The target is a ParB/Srx family N-terminal domain-containing protein from Pelosinus baikalensis, perhaps just one domain of it: MSEFTVSGVPVHCAYNDLADITTLIPNPRNPNQHPQKQIELLAKIIKSQGWRAPITVSTRSGFVVRGHGRLLAAQFLGVGQIPVDRQDYATEAEEWADLIADNRIA
The starting binder, a 72-residue miniprotein: SNSYYMSDEEIAKEVVELFKEFGKVEEFKGMTPKELEEAMYNSPEFKPLAEYLKELYGGEFEEALKKIKKYL

Computed backbone of the complex, before any changes:
Amino acid sequence: MSEFTVSGVPVHCAYNDLADITTLIPNPRNPNQHPQKQIELLAKIIKSQGWRAPITVSTRSGFVVRGHGRLLAAQFLGVGQIPVDRQDYATEAEEWADLIADNRIA
Amino acid sequence: SNSYYMSDEEIAKEVVELFKEFGKVEEFKGMTPKELEEAMYNSPEFKPLAEYLKELYGGEFEEALKKIKKYL
């Protein structure tokens, strides 16, 4: 059933580009922490279950906005490409709001 | 491939092992599934994992949290 893969990892999400992971720049304002054991677990789950969301990249700043843990997991797995969603943000404030957003909508 | 498959049960057990590594078992054991979800999302250390699991399980995320709690 999961026949489509990118760098050996199944893809189960919408995306608008495939990026070389070496071109992705972590957001310097990323509020999250990425302990090595969490990254290793995330990588194991992703290898089995695939990408369930793209990494979000801002066209205005060039930074990753969502998916820093997934980027680190991709690096741990040694994959070359990852699905991304390049998004236009009108302002720094809009981009920052998405950077800190909780994907549970209350 | 079968060699990389993880069942929902195996995923839950691995998440609990992570909680043990961070010394969170006793704190999280006392929480409801909703409280656990909130705790993970409010933690910089666990939020990325919570976000991935939410995307993986979608509307079944509460059931996934109950399964995680089963192994706490």

Every structure and binding effect below is computed; none has been measured.

The site centers on a target helix running from Lys37 to Gln49. Beside it lie the loop from Asn32 to Pro35, the stretch from Gly50 to Ala53, Gly69 and Arg70, and the segment from Ala101 to Ala106. Greasy side chains (Leu41, Leu42, Ile45, Ile46) sit among positive ones (Lys37, Lys44, Lys47, Arg52, Arg70, Arg104), with Asp102 a lone negative charge.

The binder meets this surface with its first loop, helix 1, helix 3, the loop after it, and helix 4. Each design below changes one or two residues of the working design, the best version so far. Try guessing each outcome before reading on.

## Design 1: Y4E and Y41F

In the starting binder, loop residue Tyr4 lies against the target's Lys47, and its backbone hydrogen-bonds to Ser48. Tyr41, on helix 3, touches Asp102 and Arg104 and hydrogen-bonds to Asn103. The swaps bring in Glu4 and Phe41.

The predicted effect of Y4E plus Y41F on binding, judged against the starting binder, is an improvement. Both carry forward. Glu4 sits only lightly against Lys47 and Ser48, while Phe41 keeps Arg104. A negative charge near Lys47 may help, but the pair can't be separated.

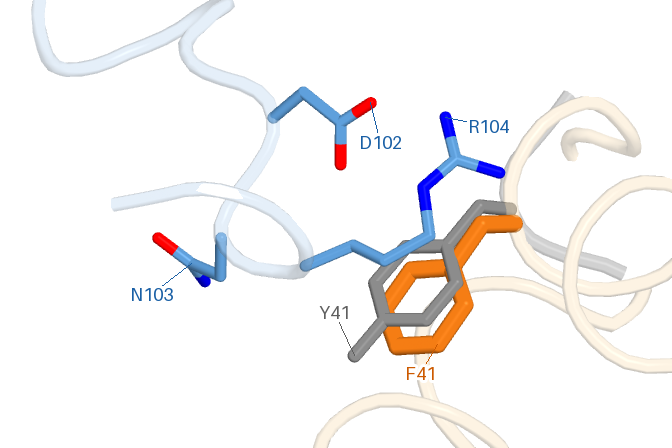
Y41F beside the target's Asp102, Asn103 and Arg104, with the old side chain gray, the new one orange and the target's residues blue. These views use one predicted model apiece and draw its polar contacts as dashes; the text counts only contacts that most of the models share.

## Design 2: E38D and E51D

Both swaps shorten an acid by one carbon. Glu38, on helix 3, forms a salt bridge with the target's Arg104, and its backbone hydrogen-bonds there too. Glu51, on helix 4, contacts and hydrogen-bonds to Asn103.

Bottom line on E38D plus E51D: poorer predicted binding. The working design stays. Asp38 keeps the salt bridge and Asp51 still holds Asn103, but the binder's Tyr52 and Glu55 lose contact with Arg52. The shorter reach may be to blame, though which swap matters is unclear.

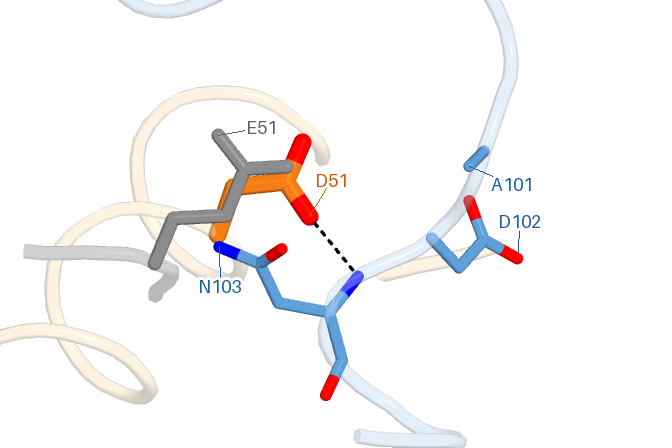
E51D beside the target's Ala101, Asp102 and Asn103.

## Design 3: M6L

Met6, in the first loop, lies against the target's Lys44, Ile45 and Ser48, and its backbone hydrogen-bonds to Ser48 and Gln49. The swap offers leucine, another greasy side chain of similar size.

M6L on the target: a probable wash, by prediction. The working design is unchanged. Leu6 reproduces all of Met6's contacts, which fits one greasy side chain standing in for another.

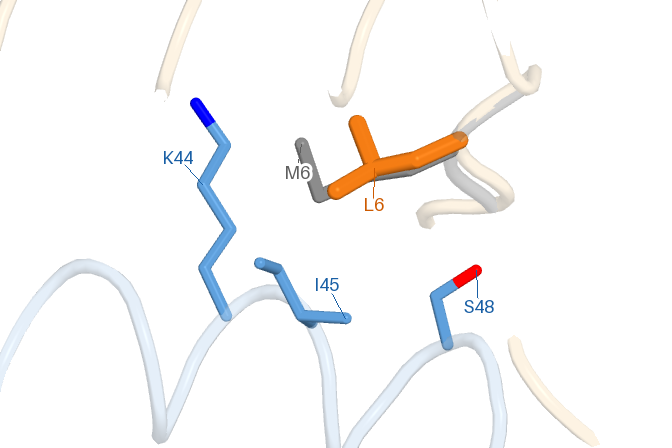
M6L beside the target's Lys44, Ile45 and Ser48.

## Design 4: I11V and E55T

Ile11, on helix 1, rests on the target's Ile45 and Gln49. Glu55, on helix 4, rests on Arg52 and Ala53. Valine is one carbon shorter than isoleucine; threonine is smaller than glutamate and uncharged.

The predicted effect of I11V plus E55T on binding, judged against the working design, is a large reduction. Neither is kept. Val11 only grazes Ile45, and Thr55 keeps Arg52 alone. Lost greasy contact is a plausible cause, but this pair can't say which swap does the damage.

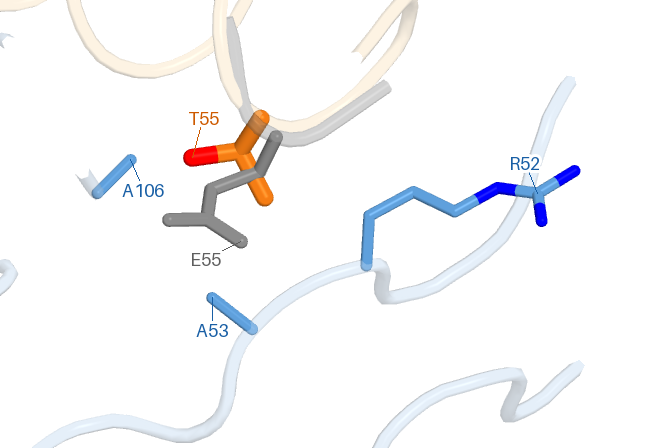
E55T beside the target's Arg52, Ala53 and Ala106.

## Design 5: P48V and L49S

These neighbors open helix 4. Pro48 lightly touches several target residues, among them Asn32, His34 and Gln38. Leu49 sits against Gln38. The swaps put valine at 48 and a small, polar serine at 49.

Bottom line on P48V plus L49S: much poorer predicted binding. The working design holds. Val48 settles against Asn32 and Gln38, but Ser49 makes only faint contact with Gln38 and Leu41. Serine's lost bulk and greasiness may matter, though the swaps aren't separated.

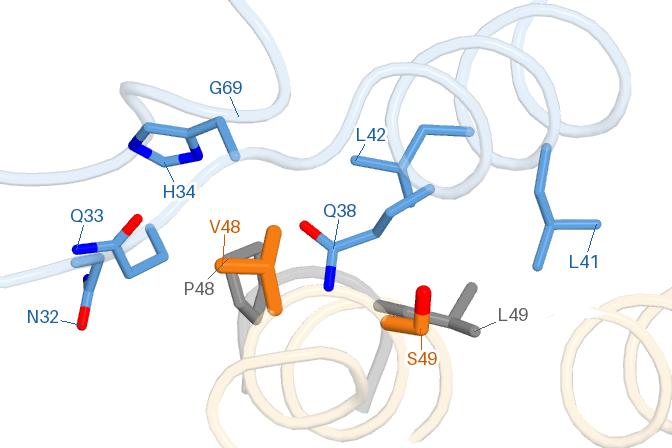
P48V and L49S beside the target's Asn32, Gln33, His34, Gln38, Leu41, Leu42 and Gly69.

## Design 6: L49E and L53I

Leu49 is tried again, this time as glutamate, next to the target's Gln38. Leu53, one helical turn along, only brushes Ile45 and becomes isoleucine.

L49E plus L53I on the target: probable severe impairment, by prediction. Neither is adopted. The model can't place the new side chains reliably, so there are no contacts to interpret. A charge replacing a greasy side chain is one possible reason.

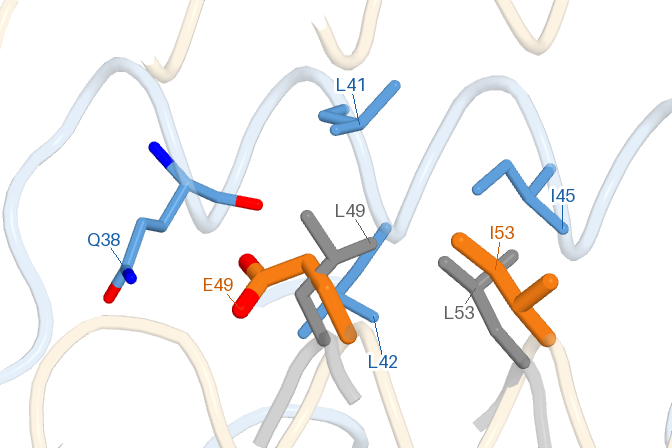
L49E and L53I beside the target's Gln38, Leu41, Leu42 and Ile45.

## Design 7: I11V

Here I11V stands alone. In the working design, Ile11 still covers the target's Ile45 and Gln49.

The predicted effect of I11V on binding, judged against the working design, is a large reduction, so Ile11 stays. Val11 keeps Ile45 but loses Gln49, and the binder's Tyr52 and Glu55 leave Arg52. The missing carbon probably leaves the contact underfilled. This swap is thus enough to do heavy damage without E55T.

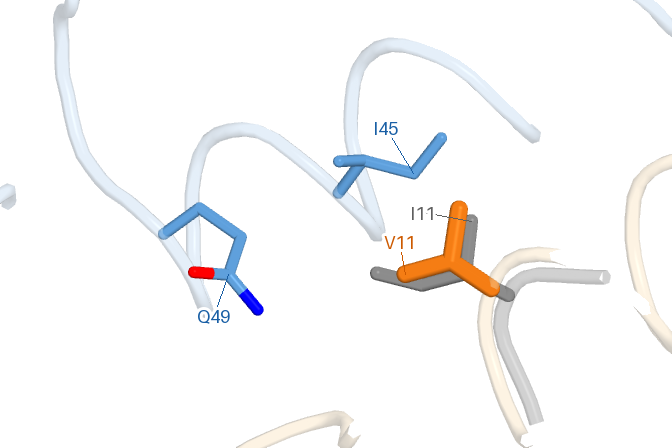
I11V beside the target's Ile45 and Gln49.

## Design 8: E38D and F41S

Both positions face the target's Arg104 from helix 3: Glu38 through a salt bridge and a backbone hydrogen bond, Phe41 through its ring. The swaps are a shorter acid and a small, polar serine.

Bottom line on E38D plus F41S: predicted binding essentially unaffected. The working design stays. Neither new residue keeps a steady contact with the target, so this patch around Arg104 seems to contribute little, at least when both change together.

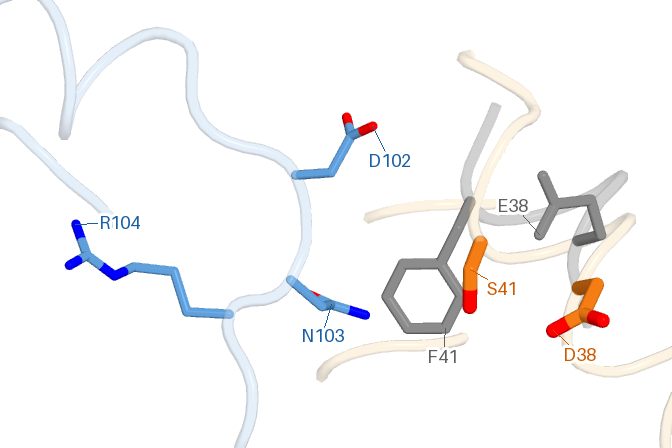
F41S and E38D beside the target's Asp102, Asn103 and Arg104.

## Design 9: M6I and E38S

Met6 touches the target's Lys44, Ile45 and Ser48, with backbone hydrogen bonds to Ser48 and Gln49. Glu38 pairs with Arg104. The swaps bring isoleucine, which branches next to the backbone, and uncharged serine.

M6I plus E38S on the target: probable severe impairment, by prediction. Neither carries forward. Ile6 loses Ser48 and both backbone hydrogen bonds, while Ser38 touches nothing steadily. Isoleucine's branched shape may suit this loop poorly, but the pair leaves that unproven.

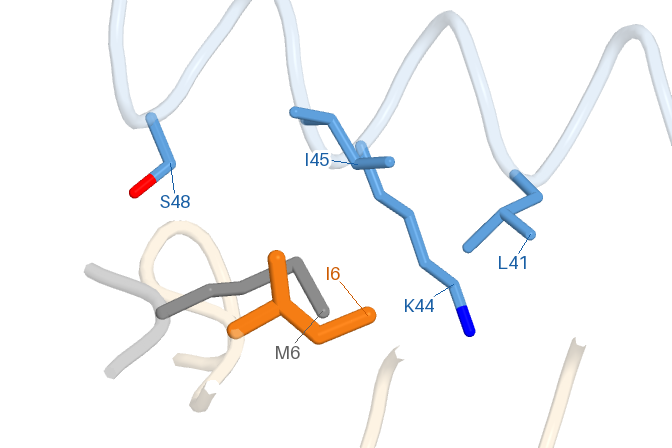
M6I beside the target's Leu41, Lys44, Ile45 and Ser48.

## Design 10: L56F

Leu56, on helix 4, lies against the target's Gln49 and Arg52. Phenylalanine is also greasy, but bulkier.

The predicted effect of L56F on binding, judged against the working design, is a large reduction. Leu56 stays. Phe56 adds contact with Ile45, yet the binder's Tyr52 loses its hydrogen bond to the backbone of Gly50, and Ile11 loses Gln49. The larger ring probably crowds its neighbors.

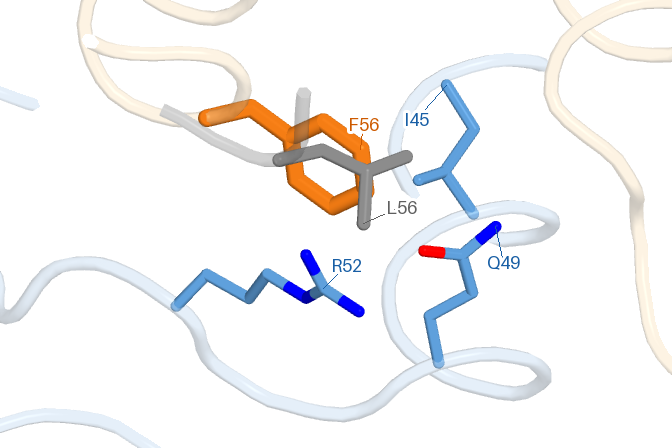
L56F beside the target's Ile45, Gln49 and Arg52.

## Design 11: F41E and E45F

Phe41 touches the target's Arg104, and Glu45, in the loop before helix 4, sits against Pro35. The swaps put an acid at 41 and an aromatic ring at 45.

Bottom line on F41E plus E45F: poorer predicted binding. The working design is unchanged. Glu41 still meets Arg104, and Phe45 even gains Gln33 and a backbone hydrogen bond to Gln38. These contacts don't explain the loss.

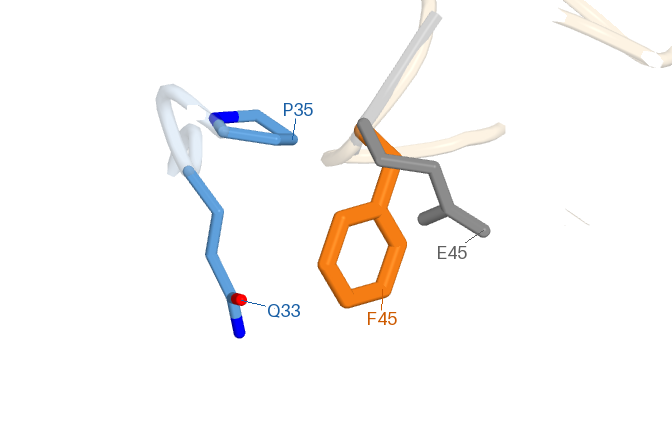
E45F beside the target's Gln33 and Pro35.

## Design 12: A39S

Ala39, on helix 3, has no steady contact with the target. Serine adds one small polar group.

A39S on the target: a probable wash, by prediction. The working design stays as it is. Ser39 has no steady contact either, which fits a position away from the interface.

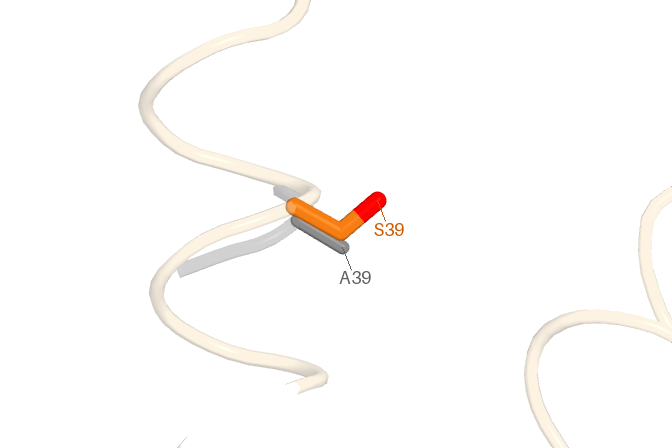
A39S, with no target residue close enough to be drawn.

## Design 13: L49D

Leu49, against the target's Gln38, changes alone to aspartate, which is shorter and negatively charged.

The predicted effect of L49D on binding, judged against the working design, is a large reduction, and Leu49 remains. The model gives Asp49 no reliable placement. The likely reason is that a charged group can't replace leucine's greasy contact.

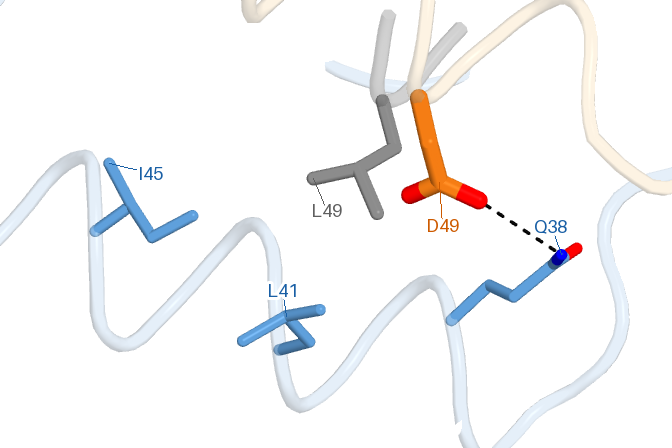
L49D beside the target's Gln38, Leu41 and Ile45.

## Design 14: G30K and K47Y

Gly30, on helix 2, has no steady contact with the target. Lys47, on helix 4, hydrogen-bonds through its side chain to the backbone of Ala101. The swaps are lysine at 30 and tyrosine at 47.

Bottom line on G30K plus K47Y: improved predicted binding. Both join the working design. Lys30 touches nothing, while Tyr47 contacts Asp102 and Arg104 and hydrogen-bonds to the backbone of Asp102. The binder's Glu51 also gains a salt bridge with Arg70. Tyrosine's broad, polar-tipped ring may suit this spot, but the swaps remain untested apart.

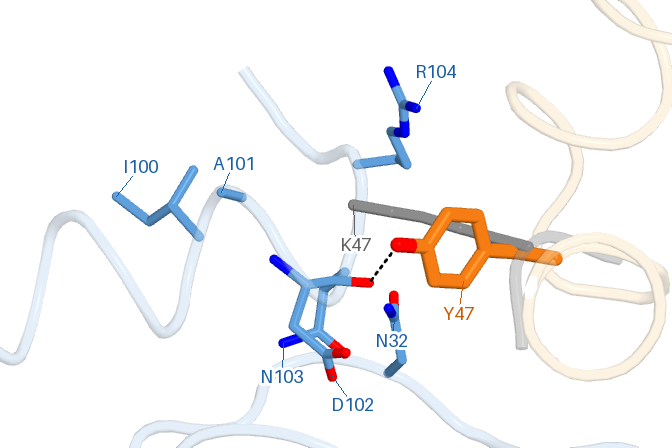
K47Y beside the target's Asn32, Ile100, Ala101, Asp102, Asn103 and Arg104.

## Design 15: Y52L

Tyr52, on helix 4, covers the target's Leu42, Ile45, Ile46 and Arg52, and its side chain hydrogen-bonds to the backbone of Gly50. Leucine is greasy but smaller, with no polar group.

Y52L on the target: probable impairment, by prediction. Tyr52 stays. Leu52 keeps the three greasy contacts but trades Arg52 for Arg70 and can't make the hydrogen bond, a likely part of the cost.

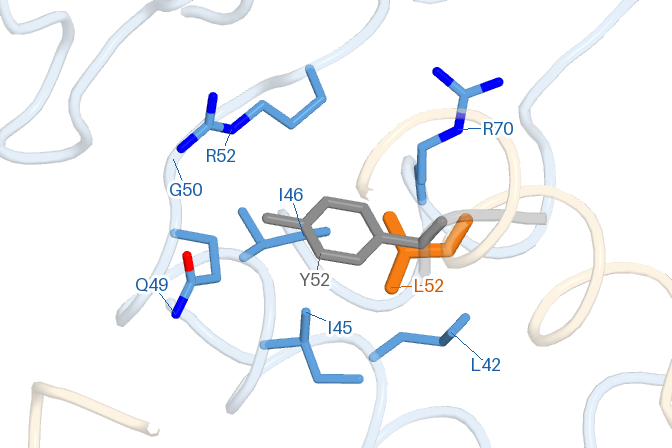
Y52L beside the target's Leu42, Ile45, Ile46, Gln49, Gly50, Arg52 and Arg70.

## Design 16: P48D

Pro48, at the start of helix 4, now rests on the target's Gln38 and Gly69. Aspartate brings a negative charge and hydrogen-bonding ability.

The predicted effect of P48D on binding, judged against the working design, is an improvement, so Asp48 carries forward. It keeps both contacts and adds side-chain hydrogen bonds to His34 and Gln38, plus a backbone one to Gln38. A polar side chain probably suits these polar neighbors better than proline.

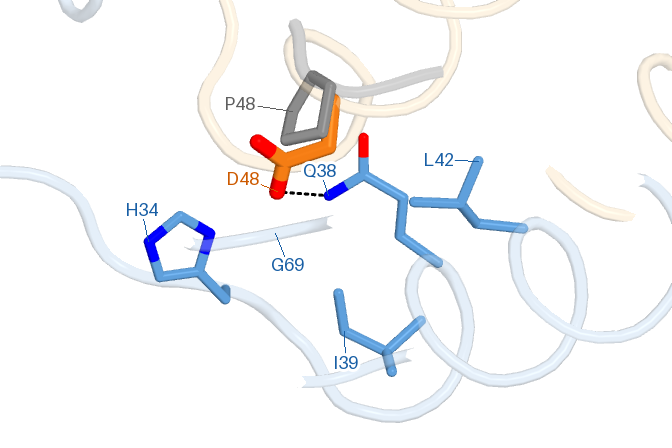
P48D beside the target's His34, Gln38, Ile39, Leu42 and Gly69.

## Design 17: E4D and L56E

Glu4 touches the target's Lys47, and Leu56 lies on Gln49 and Arg52. The swaps are a shorter acid at 4 and a charged residue at 56.

Bottom line on E4D plus L56E: much poorer predicted binding. Neither is kept. Asp4 trades Lys47 for a backbone hydrogen bond to Ser48, while Glu56 still touches Gln49 and Arg52. Losing leucine's greasiness may hurt, but the swaps can't be told apart.

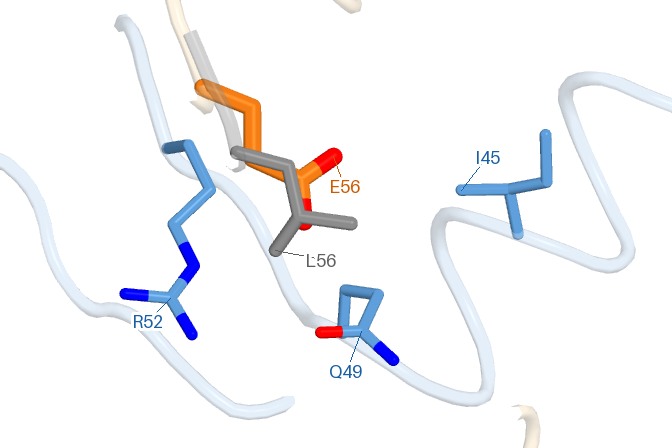
L56E beside the target's Ile45, Gln49 and Arg52.

## Design 18: Y5H and E14F

Tyr5, in the first loop, barely reaches the target's Ser48 and Gln49. Glu14, on helix 1, touches Leu41 and forms a salt bridge with Lys44. The swaps are histidine and phenylalanine.

Y5H plus E14F on the target: a probable wash, by prediction. The working design stands. His5 grazes Ser48, and Phe14 lies on Leu41 and Lys44. Greasy contact may offset the lost salt bridge.

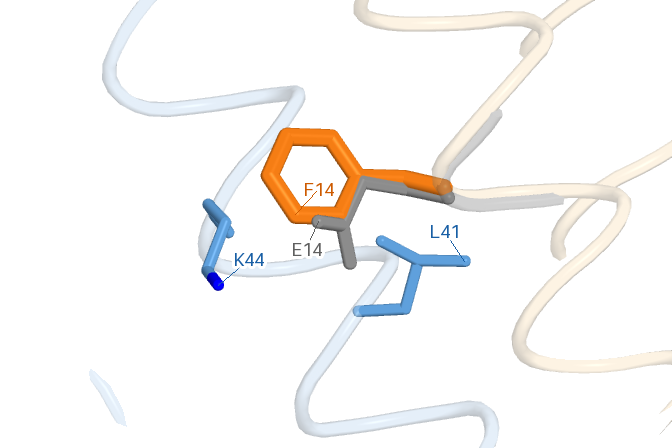
E14F beside the target's Leu41 and Lys44.

## The final design

The best design carries Y4E, G30K, Y41F, K47Y and P48D, and is predicted to bind far better than the starting binder: SNSEYMSDEEIAKEVVELFKEFGKVEEFKKMTPKELEEAMFNSPEFYDLAEYLKELYGGEFEEALKKIKKYL

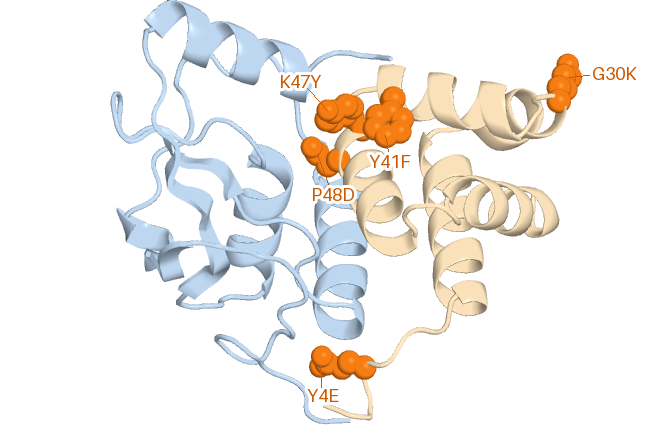
The whole final complex, with the target pale blue, the binder pale orange, and the side chains that differ from the start as orange spheres.

## What this target wants from a binder

The predictions favor a greasy core with polar contacts around it. Against the target's helix, keep isoleucine at 11, since even valine costs a lot. Keep leucine at 49: aspartate alone is very costly, and serine and glutamate fail in pairs. Keep leucine at 56, where phenylalanine is too much and glutamate also fails, though in a pair. Position 6 accepts methionine or leucine; isoleucine looks risky. Tyrosine at 52 earns its place with both a greasy face and a hydrogen bond.

Around that core, aspartate at 48 is the clearest polar gain, reaching His34 and Gln38. Tyrosine at 47, near Asp102, and glutamate at 4, near Lys47, came in with winning pairs, so their own shares are uncertain. Glutamate at 51 is worth keeping for its salt bridge with Arg70, though its shortening was tested only in a pair.

Position 14 seems tolerant, and the contacts of 38 and 41 with Arg104 look dispensable. Above all, avoid charge at 49, and don't assume that more contact means better binding: L56F gains a contact and still loses badly.